# Reading a nanobody interface against an SRPBCC family protein

Target, an SRPBCC family protein from Bacteroidota: MEKFTSKITRAKCPAQLIYNRFESLEGLSSILHHEKIDHVEASRDECQIAVKGIGPIGVKVDAREPFKTLKYTSTNGKPIAFTVWLQLVEVSSQDTRIRLTLHADIPLVLRFMLKKKLQSGLDQAADQIASAFSF

Starting nanobody: QVQLVESGGGLVQPGRSLRLSCAASGYTIKGSIMAWYRQAPGKQRELVASIFSDGFANYADSVKGRFTISRDNGKNTVYLQMNSLKPEDTAVYYCNVVAKNYWGQGTQVTVSS

Here is the predicted structure of the unmutated complex.
């Protein structure tokens, strides 16, 4: 089990706004814009993300701690089993700190290829979340 | 200079409707997250509704199904449609540009027999 923690980023808004945006997986296609993502099929609690070259990745919301933490886990374990936490700490109504934590079962043959990419991707995701609430 | 000007408040009977408007000047709201807050006497200001740049909206549990937030970026204006008003909705309502912490002066809504 490989473990990754993003850098801490900051949004100038209450944690409630961030939590409310992400606590339902519905409408992820309007949020997830990436050249390798073909489409997203989502309900409140589950989604399937079609990724080029990899296939469908299933994700569900496993736990909700209002305004503090959202836990997402893989539903089908392919290509790898993973869990992601979106962690929020509200310092003030204009200062919410954001951290992402990823646990992933990376096969040994892929480990050195994926570790840097997953760490960088996790840091970029934390930046993107913070920037989405900076308007 | 940035200004947010709320309007449309007033005194209404329970069960009636009001539509609040928030006209922005000196700031273009397109791309911003906009919110309505309210503050009743002796209470803390609370988030009522928010709307993202893509139209995604969220509501406090106390107003879900009765209130609707919307935006018209061409008129640089945000709206709050308030249906089925209750006495507990009595408050000063404020418009807010979330990330910039810009606030209007508020508009009074009073729901009373």
């Amino acid at each position: 089990m490989e473990k990754f923690t993003s850098k801490i980023t900051r949004a100038k808004c209450p944690a409630q706004l961030i939590y409310n945006r992400f606590e339902s997986l519905e409408g992820l296609s309007s949020i997830l814009h990436h050249e390798k993502i073909d489409h997203v099929e989502a309900s409140r609690d589950e989604c399937q993300i079609a990724v080029k070259g990899i296939g469908p990745i299933g994700v569900k919301v496993d736990a909700r701690e209002p305004f503090k933490t959202l836990k997402y886990t893989s539903t089908n374990g392919k290509p790898i089993a993973f869990t992601v936490w979106l962690q929020l700490v509200e310092v003030s109504s204009q200062d919410t700190r954001i951290r992402l934590t990823l646990h992933a079962d990376i096969p040994l043959v892929l480990r050195f290829m994926l570790k840097k990419k997953l760490q960088s991707g996790l840091d970029q995701a934390a930046d993107q979340i913070a920037s989405a609430f900076s308007f | 200079q940035v200004q947010l000007v709320e309007s449309g408040g007033g005194l209404v009977q329970p069960g009636r409707s009001l539509r609040l408007s928030c006209a922005a000047s000196g700031y273009t709201i397109k791309g911003s997250i906009m919110a309505w807050y309210r503050q009743a006497p002796g209470k803390q200001r609370e988030l009522v509704a928010s709307i993202f740049s893509d139209g995604f909206a969220n509501y406090a549990d106390s107003v879900k199904g009765r209130f609707t937030i919307s935006r018209d970026n061409g008129k640089n204006t945000v709206y709050l449609q308030m249906n089925s008003l209750k006495p507990e909705d009595t408050a000063v309502y404020y418009c807010n540009v979330v990330a910039k912490n810009y606030w209007g002066q508020g508009t009074q809504v009073t729901v009373s027999s």

The site combines helical target residues, including Leu17, Asn20, Arg21 and Phe133, with loop residues such as Cys13, Gln94 and Phe135. Numbering is sequential along each chain and follows no antibody scheme. All structures and binding outcomes here are computed, not measured.

Each round swaps nanobody residues in the baseline, the best design so far, which carries forward unless beaten.

## Round 1

CDR1's Ile33 rests on target Phe133. In CDR3, Ala99 meets target Ser134 and Phe135, while Lys100 has no lasting contact. Does Ile33Trp/Ala99Leu/Lys100Arg gain or lose affinity?

Prediction: It loses affinity. No reliable pose emerges. Larger side chains may crowd the target's tail, but no swap is isolated.

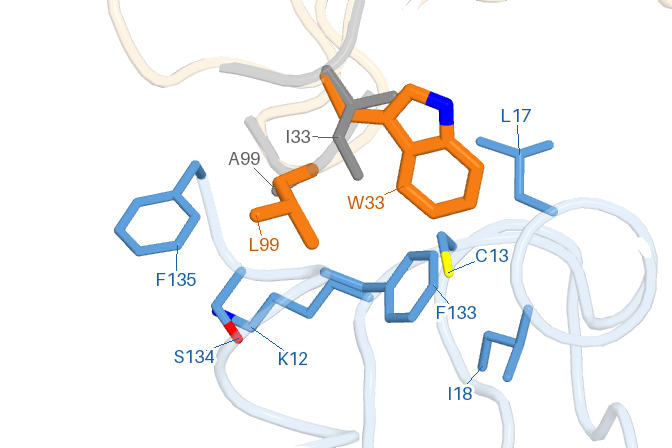
Ile33Trp/Ala99Leu overlaid on the earlier pose near Phe133, Ser134 and Phe135, with old side chains gray, new ones orange and target residues blue. Only one of the repeated predictions is pictured each time, with dashes for its possible hydrogen bonds; the text goes by what most predictions agree on, which may be fewer bonds.

## Round 2

Claim: Ile33Thr, changing only that neighbor of target Phe133, makes a better binder. Agree or disagree?

Prediction: Disagree; it binds worse. The placement becomes uncertain. A hydroxyl probably suits this nonpolar contact poorly.

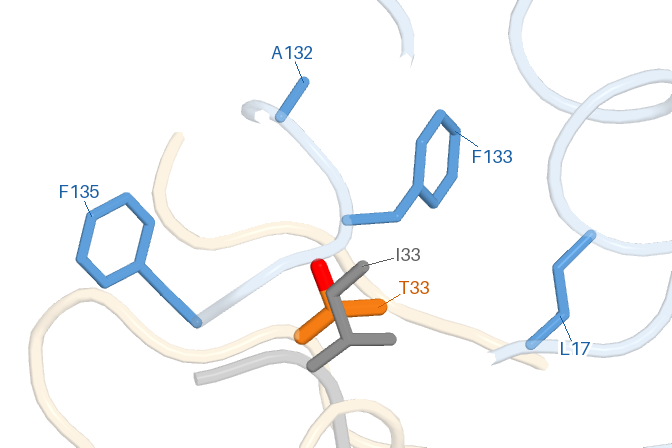
Ile33Thr beside target Leu17, Phe133 and Phe135.

## Round 3

CDR1's Gly31 grazes target Phe135. In CDR2, Phe52 lies against target Arg21 and Phe133, and Asn58 against Asn20. Would we regret ordering Gly31Pro/Phe52Leu/Asn58Phe?

Prediction: No, it improves binding and becomes the baseline. All three positions keep their partners, so contacts leave the gain unexplained. Proline may stiffen CDR1.

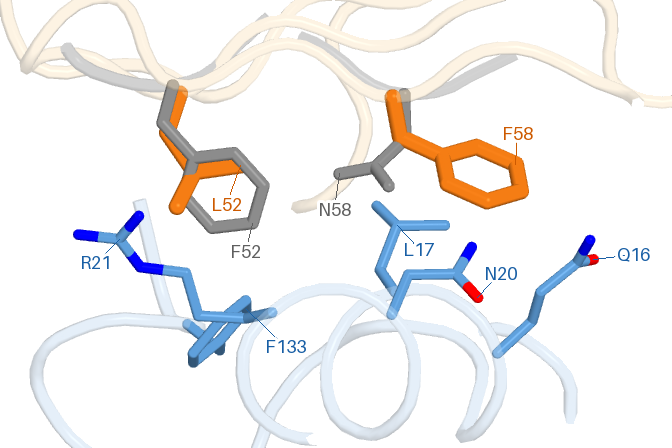
Phe52Leu/Asn58Phe near target Asn20, Arg21 and Phe133.

## Round 4

Phe58 now leans on target Asn20. Does reverting it, Phe58Asn, gain or lose affinity?

Prediction: It gains affinity and takes over as baseline. Asn58 hydrogen-bonds to Asn20, and the nanobody's Ser50 meets target Leu17, though Leu52 leaves Arg21. A smaller side chain seems to fit better here, so the previous gain likely came from Pro31, Leu52 or both.

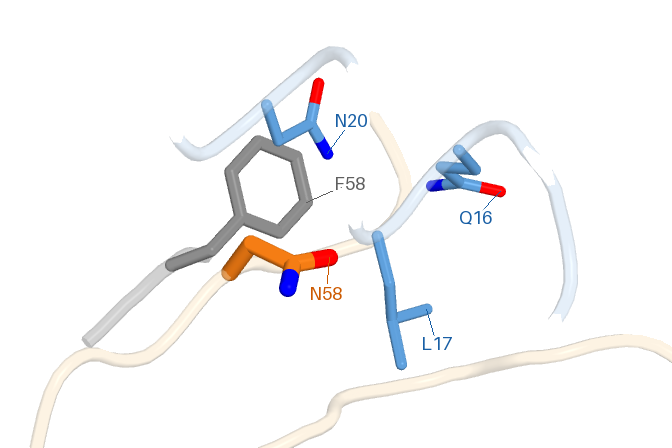
Phe58Asn beside target Gln16, Leu17 and Asn20.

## Round 5

In CDR2, Leu52 touches target Phe133, Asn58 bonds to Asn20, and Tyr59 brushes Gln16. Claim: Leu52Val/Asn58Met/Tyr59Asp binds better. Agree?

Prediction: Disagree; it binds far worse. The model cannot place it confidently. Valine may fall short of Phe133, or methionine may crowd Asn20.

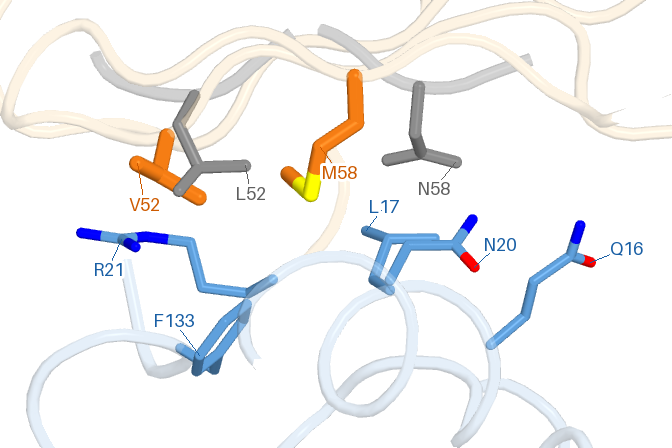
Leu52Val/Asn58Met near target Asn20, Arg21 and Phe133.

## Round 6

Tyr59 skims target Gln16, and CDR3's Asn101 sits against target Gln94. Is Tyr59Asn/Asn101Glu an order to regret?

Prediction: Not really; binding is about unchanged, and the baseline stays. Asn59 makes no consistent contact, Glu101 still meets Gln94, and Leu52 regains Arg21. Both swapped positions appear tolerant.

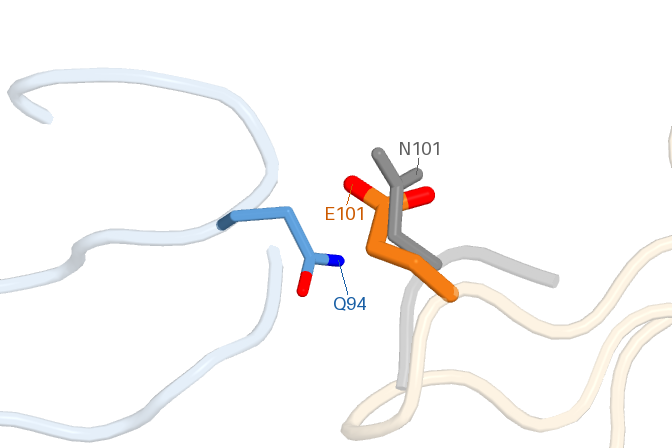
Asn101Glu beside target Gln94.

## Round 7

CDR1's Ser32 just reaches target Phe135, and Leu52 rests on Phe133. Which way does Ser32Gln/Leu52Met move affinity?

Prediction: It loses a great deal. Gln32 settles against Phe135 and Met52 spans Arg21 and Phe133, while the nanobody's Ile33 loses a backbone hydrogen bond to Phe135. These changes do not clearly explain so large a drop, though ordering two flexible side chains may be costly.

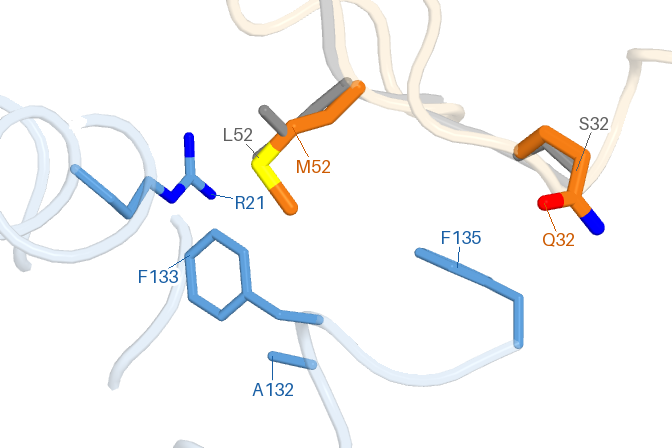
Ser32Gln/Leu52Met near target Arg21, Phe133 and Phe135.

## Round 8

Ser32 grazes target Phe135, and Asn58 hydrogen-bonds to target Asn20. Claim: Ser32Asn/Asn58Pro is the better binder. Agree?

Prediction: Disagree; it binds far worse. No dependable pose is found. Proline lacks a backbone NH and may distort CDR2, although Asn32 could share the blame.

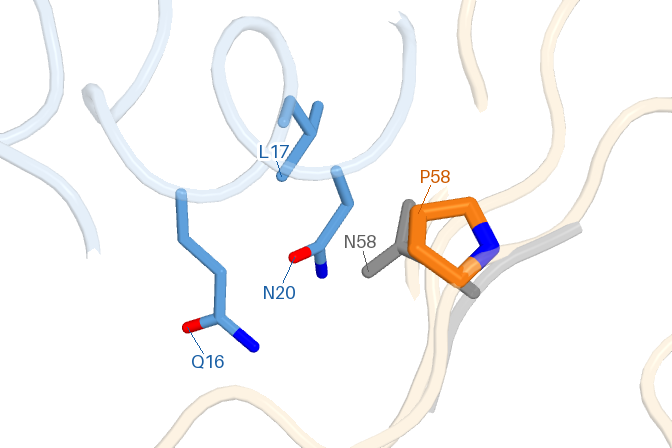
Asn58Pro overlaid on the earlier pose near target Gln16, Leu17 and Asn20.

## Round 9

CDR2's Phe56 covers target Asn20 and Arg21. CDR3's Val98 nestles against target Cys13 and Leu17, with a backbone hydrogen bond to Gln94. Would we regret Phe56Ile/Val98Phe?

Prediction: Probably; binding gets much worse. The pose is unresolved. A ring may overfill the space at 98, while isoleucine removes a flat face from Arg21.

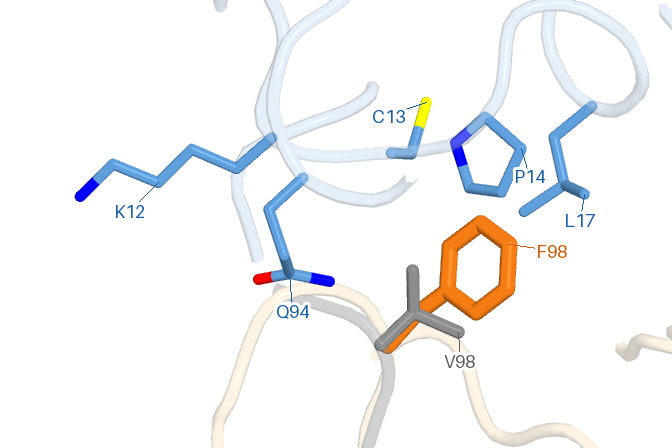
Val98Phe overlaid on the earlier pose near target Cys13, Leu17 and Gln94.

## Round 10

Phe56 contacts target Asn20 and Arg21, Asn58 bonds to Asn20, and Ala99 touches Ser134 and Phe135. Does Phe56Tyr/Asn58Ala/Ala99Gly gain or lose affinity?

Prediction: It loses heavily. No convincing complex forms. Glycine removes a methyl contact and may loosen CDR3, but this round cannot separate the three swaps.

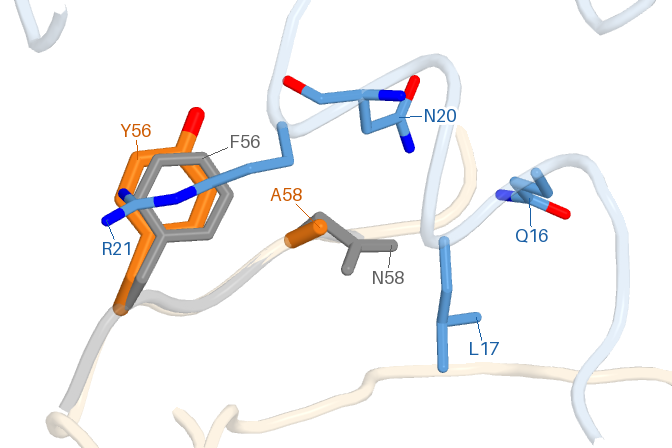
Phe56Tyr/Asn58Ala overlaid on the earlier pose near target Asn20 and Arg21.

## Round 11

Pro31 and Ser32 lightly touch target Phe135, and Leu52 meets Phe133. Claim: Pro31Ile/Ser32Met/Leu52Trp improves on the baseline. Agree?

Prediction: Disagree; it binds far worse. Its position on the target is uncertain. Three larger residues may be more than this surface accommodates.

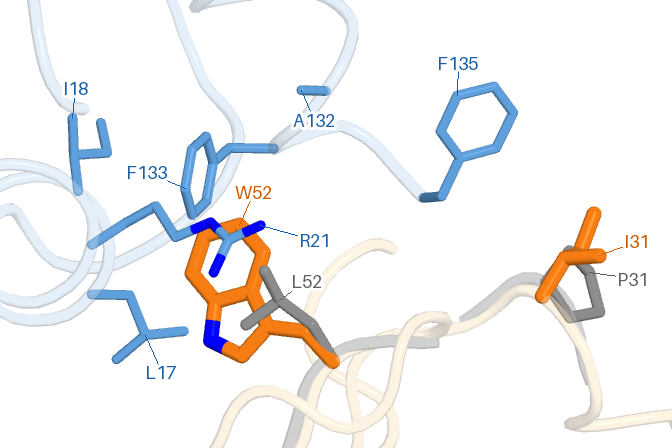
Pro31Ile/Leu52Trp overlaid on the earlier pose near target Arg21, Phe133 and Phe135.

## Round 12

Ile33 and Leu52 both press on target Phe133, and Ile33 also pairs backbones with Phe135. Would we regret ordering Ile33Val/Leu52Tyr?

Prediction: No, it improves binding greatly and becomes the baseline. Val33 keeps Phe133 but drops the backbone bond. Tyr52 contacts Leu17, Arg21 and Phe133 and hydrogen-bonds to Leu17's backbone. Elsewhere, Pro31 closes on target Phe135, Asp54 bonds to Ser30 and Phe56 reaches Gly27, while Ser50 leaves Leu17.

Tyrosine plausibly combines ring packing with a polar anchor, and valine may make room for it, though neither is tested alone. Valine resembles threonine in shape, suggesting that polarity was the trouble in round 2.

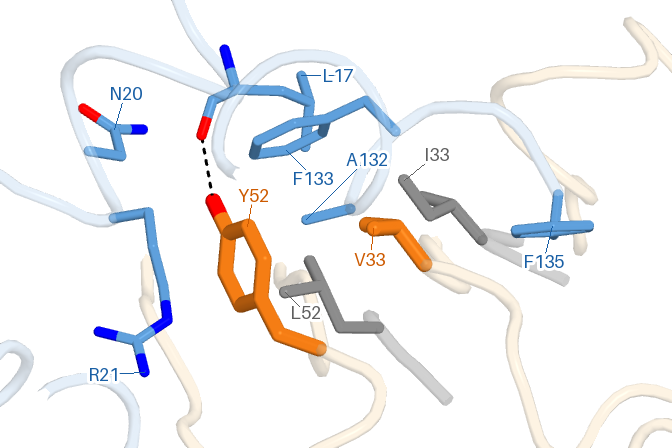
Ile33Val/Leu52Tyr near target Leu17, Arg21 and Phe133.

## Round 13

CDR2's Asp54 forms a salt bridge with target Arg21 and a hydrogen bond with Ser30. Does Asp54Arg gain or lose affinity?

Prediction: It loses a great deal. No trustworthy pose remains. The swap removes the carboxylate and likely sets one positive charge against another.

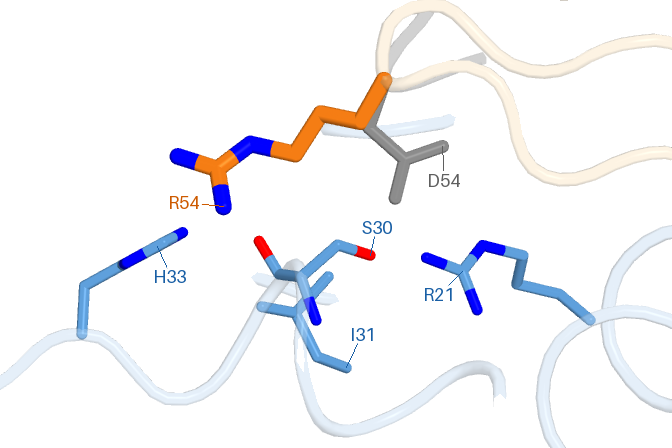
Asp54Arg overlaid on the earlier pose near target Arg21 and Ser30.

## Round 14

Claim: Asp54Gly, removing the side chain that holds target Arg21 and Ser30, binds better. Agree?

Prediction: Disagree; it binds far worse. Gly54 has no stable target contact. Glycine brings neither bulk nor repulsion, so aspartate's own interactions seem to matter.

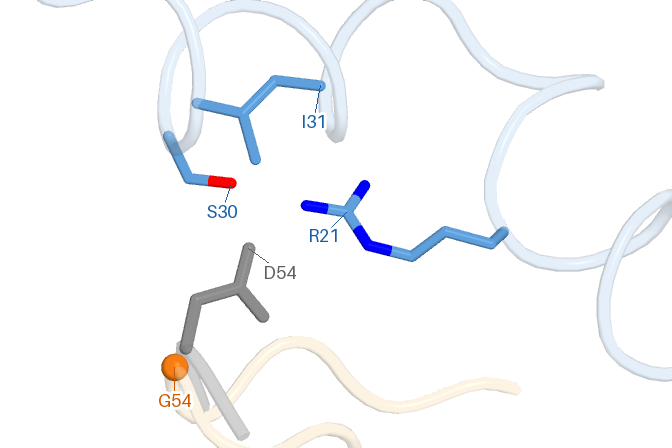
Asp54Gly beside target Arg21, Ser30 and Ile31.

## Round 15

Ser32 brushes target Phe135, Phe56 lies on Arg21 and Gly27, and Val98 meets Cys13, Leu17 and Gln94. Is Ser32Asn/Phe56Leu/Val98Gly an order to regret?

Prediction: Probably; binding gets much worse. Asn32 rests on Phe135, but Leu56 keeps only Arg21, and Gly98 merely skims target residues 12–14 and Leu17. The nanobody's Val33 also loses Phe133, Asn58 its bond to Asn20, and Ala99 its contact with Ser134. Shrinking 56 and 98 may loosen the whole interface.

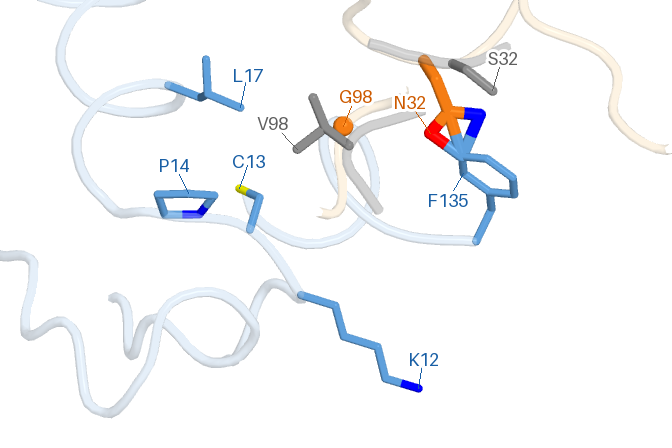
Ser32Asn/Val98Gly near target Cys13, Leu17 and Phe135.

## Round 16

Asp54 engages target Arg21 and Ser30, and Lys100 now touches target Phe135. Does Asp54Asn/Lys100Val gain or lose affinity?

Prediction: It loses heavily. The pose becomes unreliable. Asparagine keeps aspartate's shape without its charge, which again points to the salt bridge, although Val100 may contribute.

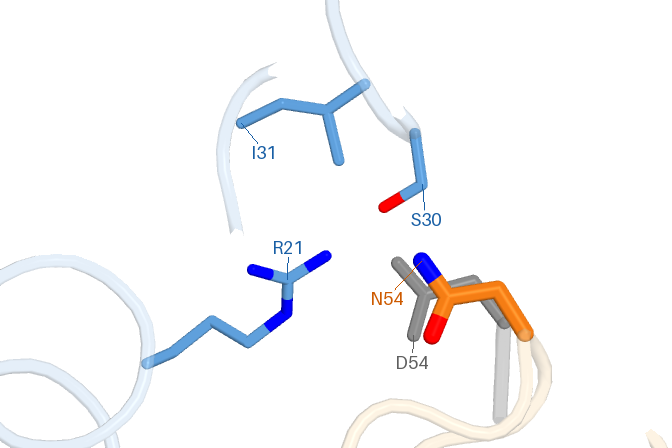
Asp54Asn overlaid on the earlier pose near target Arg21 and Ser30.

## Round 17

Phe56 rests on target Arg21 and Gly27, and Asn58 hydrogen-bonds to Asn20. Claim: Phe56Tyr/Asn58Ala is the better binder. Agree?

Prediction: Agree, it binds better and becomes the baseline. Tyr56 keeps both partners, and Ala58 touches Asn20 without a hydrogen bond. Framework Lys64 approaches target Arg44, a like-charge pairing, so contacts do not explain the gain. The same swaps appeared in round 10, which casts suspicion on Ala99Gly, though that baseline also differed at 33 and 52.

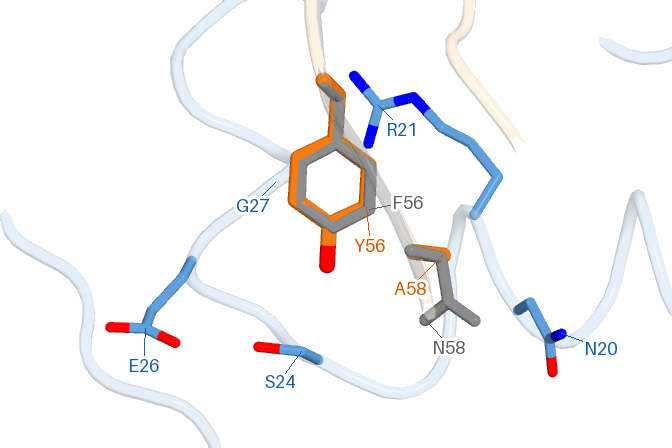
Phe56Tyr/Asn58Ala near target Asn20, Arg21 and Gly27.

## What this target wants

The best design comes from round 17 and carries Gly31Pro/Ile33Val/Phe52Tyr/Phe56Tyr/Asn58Ala. Its modelled interface is confident, and its predicted binding is far better than the start's.

Final nanobody: QVQLVESGGGLVQPGRSLRLSCAASGYTIKPSVMAWYRQAPGKQRELVASIYSDGYAAYADSVKGRFTISRDNGKNTVYLQMNSLKPEDTAVYYCNVVAKNYWGQGTQVTVSS

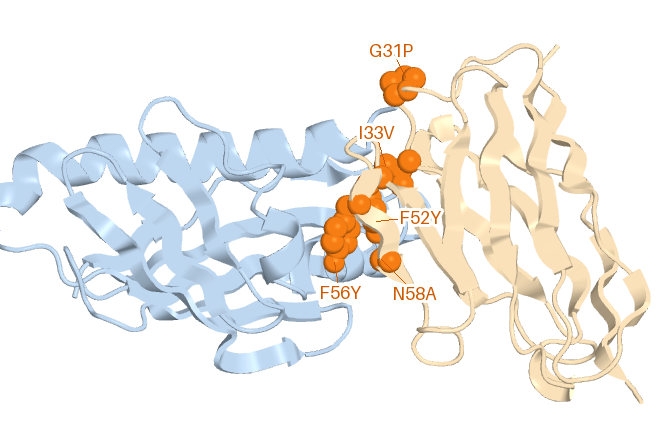
The final complex, with the target pale blue, the nanobody pale orange and side chains changed from the start as orange spheres.

The predictions favor a CDR2 built around target Arg21. Asp54, the best-supported requirement, supplies a negative charge and bonds to Ser30. Tyrosine at 52 reaches target Leu17 and Phe133, a ring at 56 covers Arg21 and Gly27, and a small residue at 58 fits beside Asn20.

Elsewhere they favor compact nonpolar residues: Pro31 on target Phe135, Val33 on Phe133, Val98 on Cys13 and Leu17, and Ala99 on Ser134 and Phe135. Framework Leu47, never varied, lies against target Gln16 and Leu17, while nanobody positions 59 and 101 look permissive.

Avoid removing or reversing the charge at 54, a polar residue at 33, or a bulky ring at 58. Enlarging 32 and putting bulk or glycine at 98 or 99 also look unfavorable, though those swaps were only tried alongside others.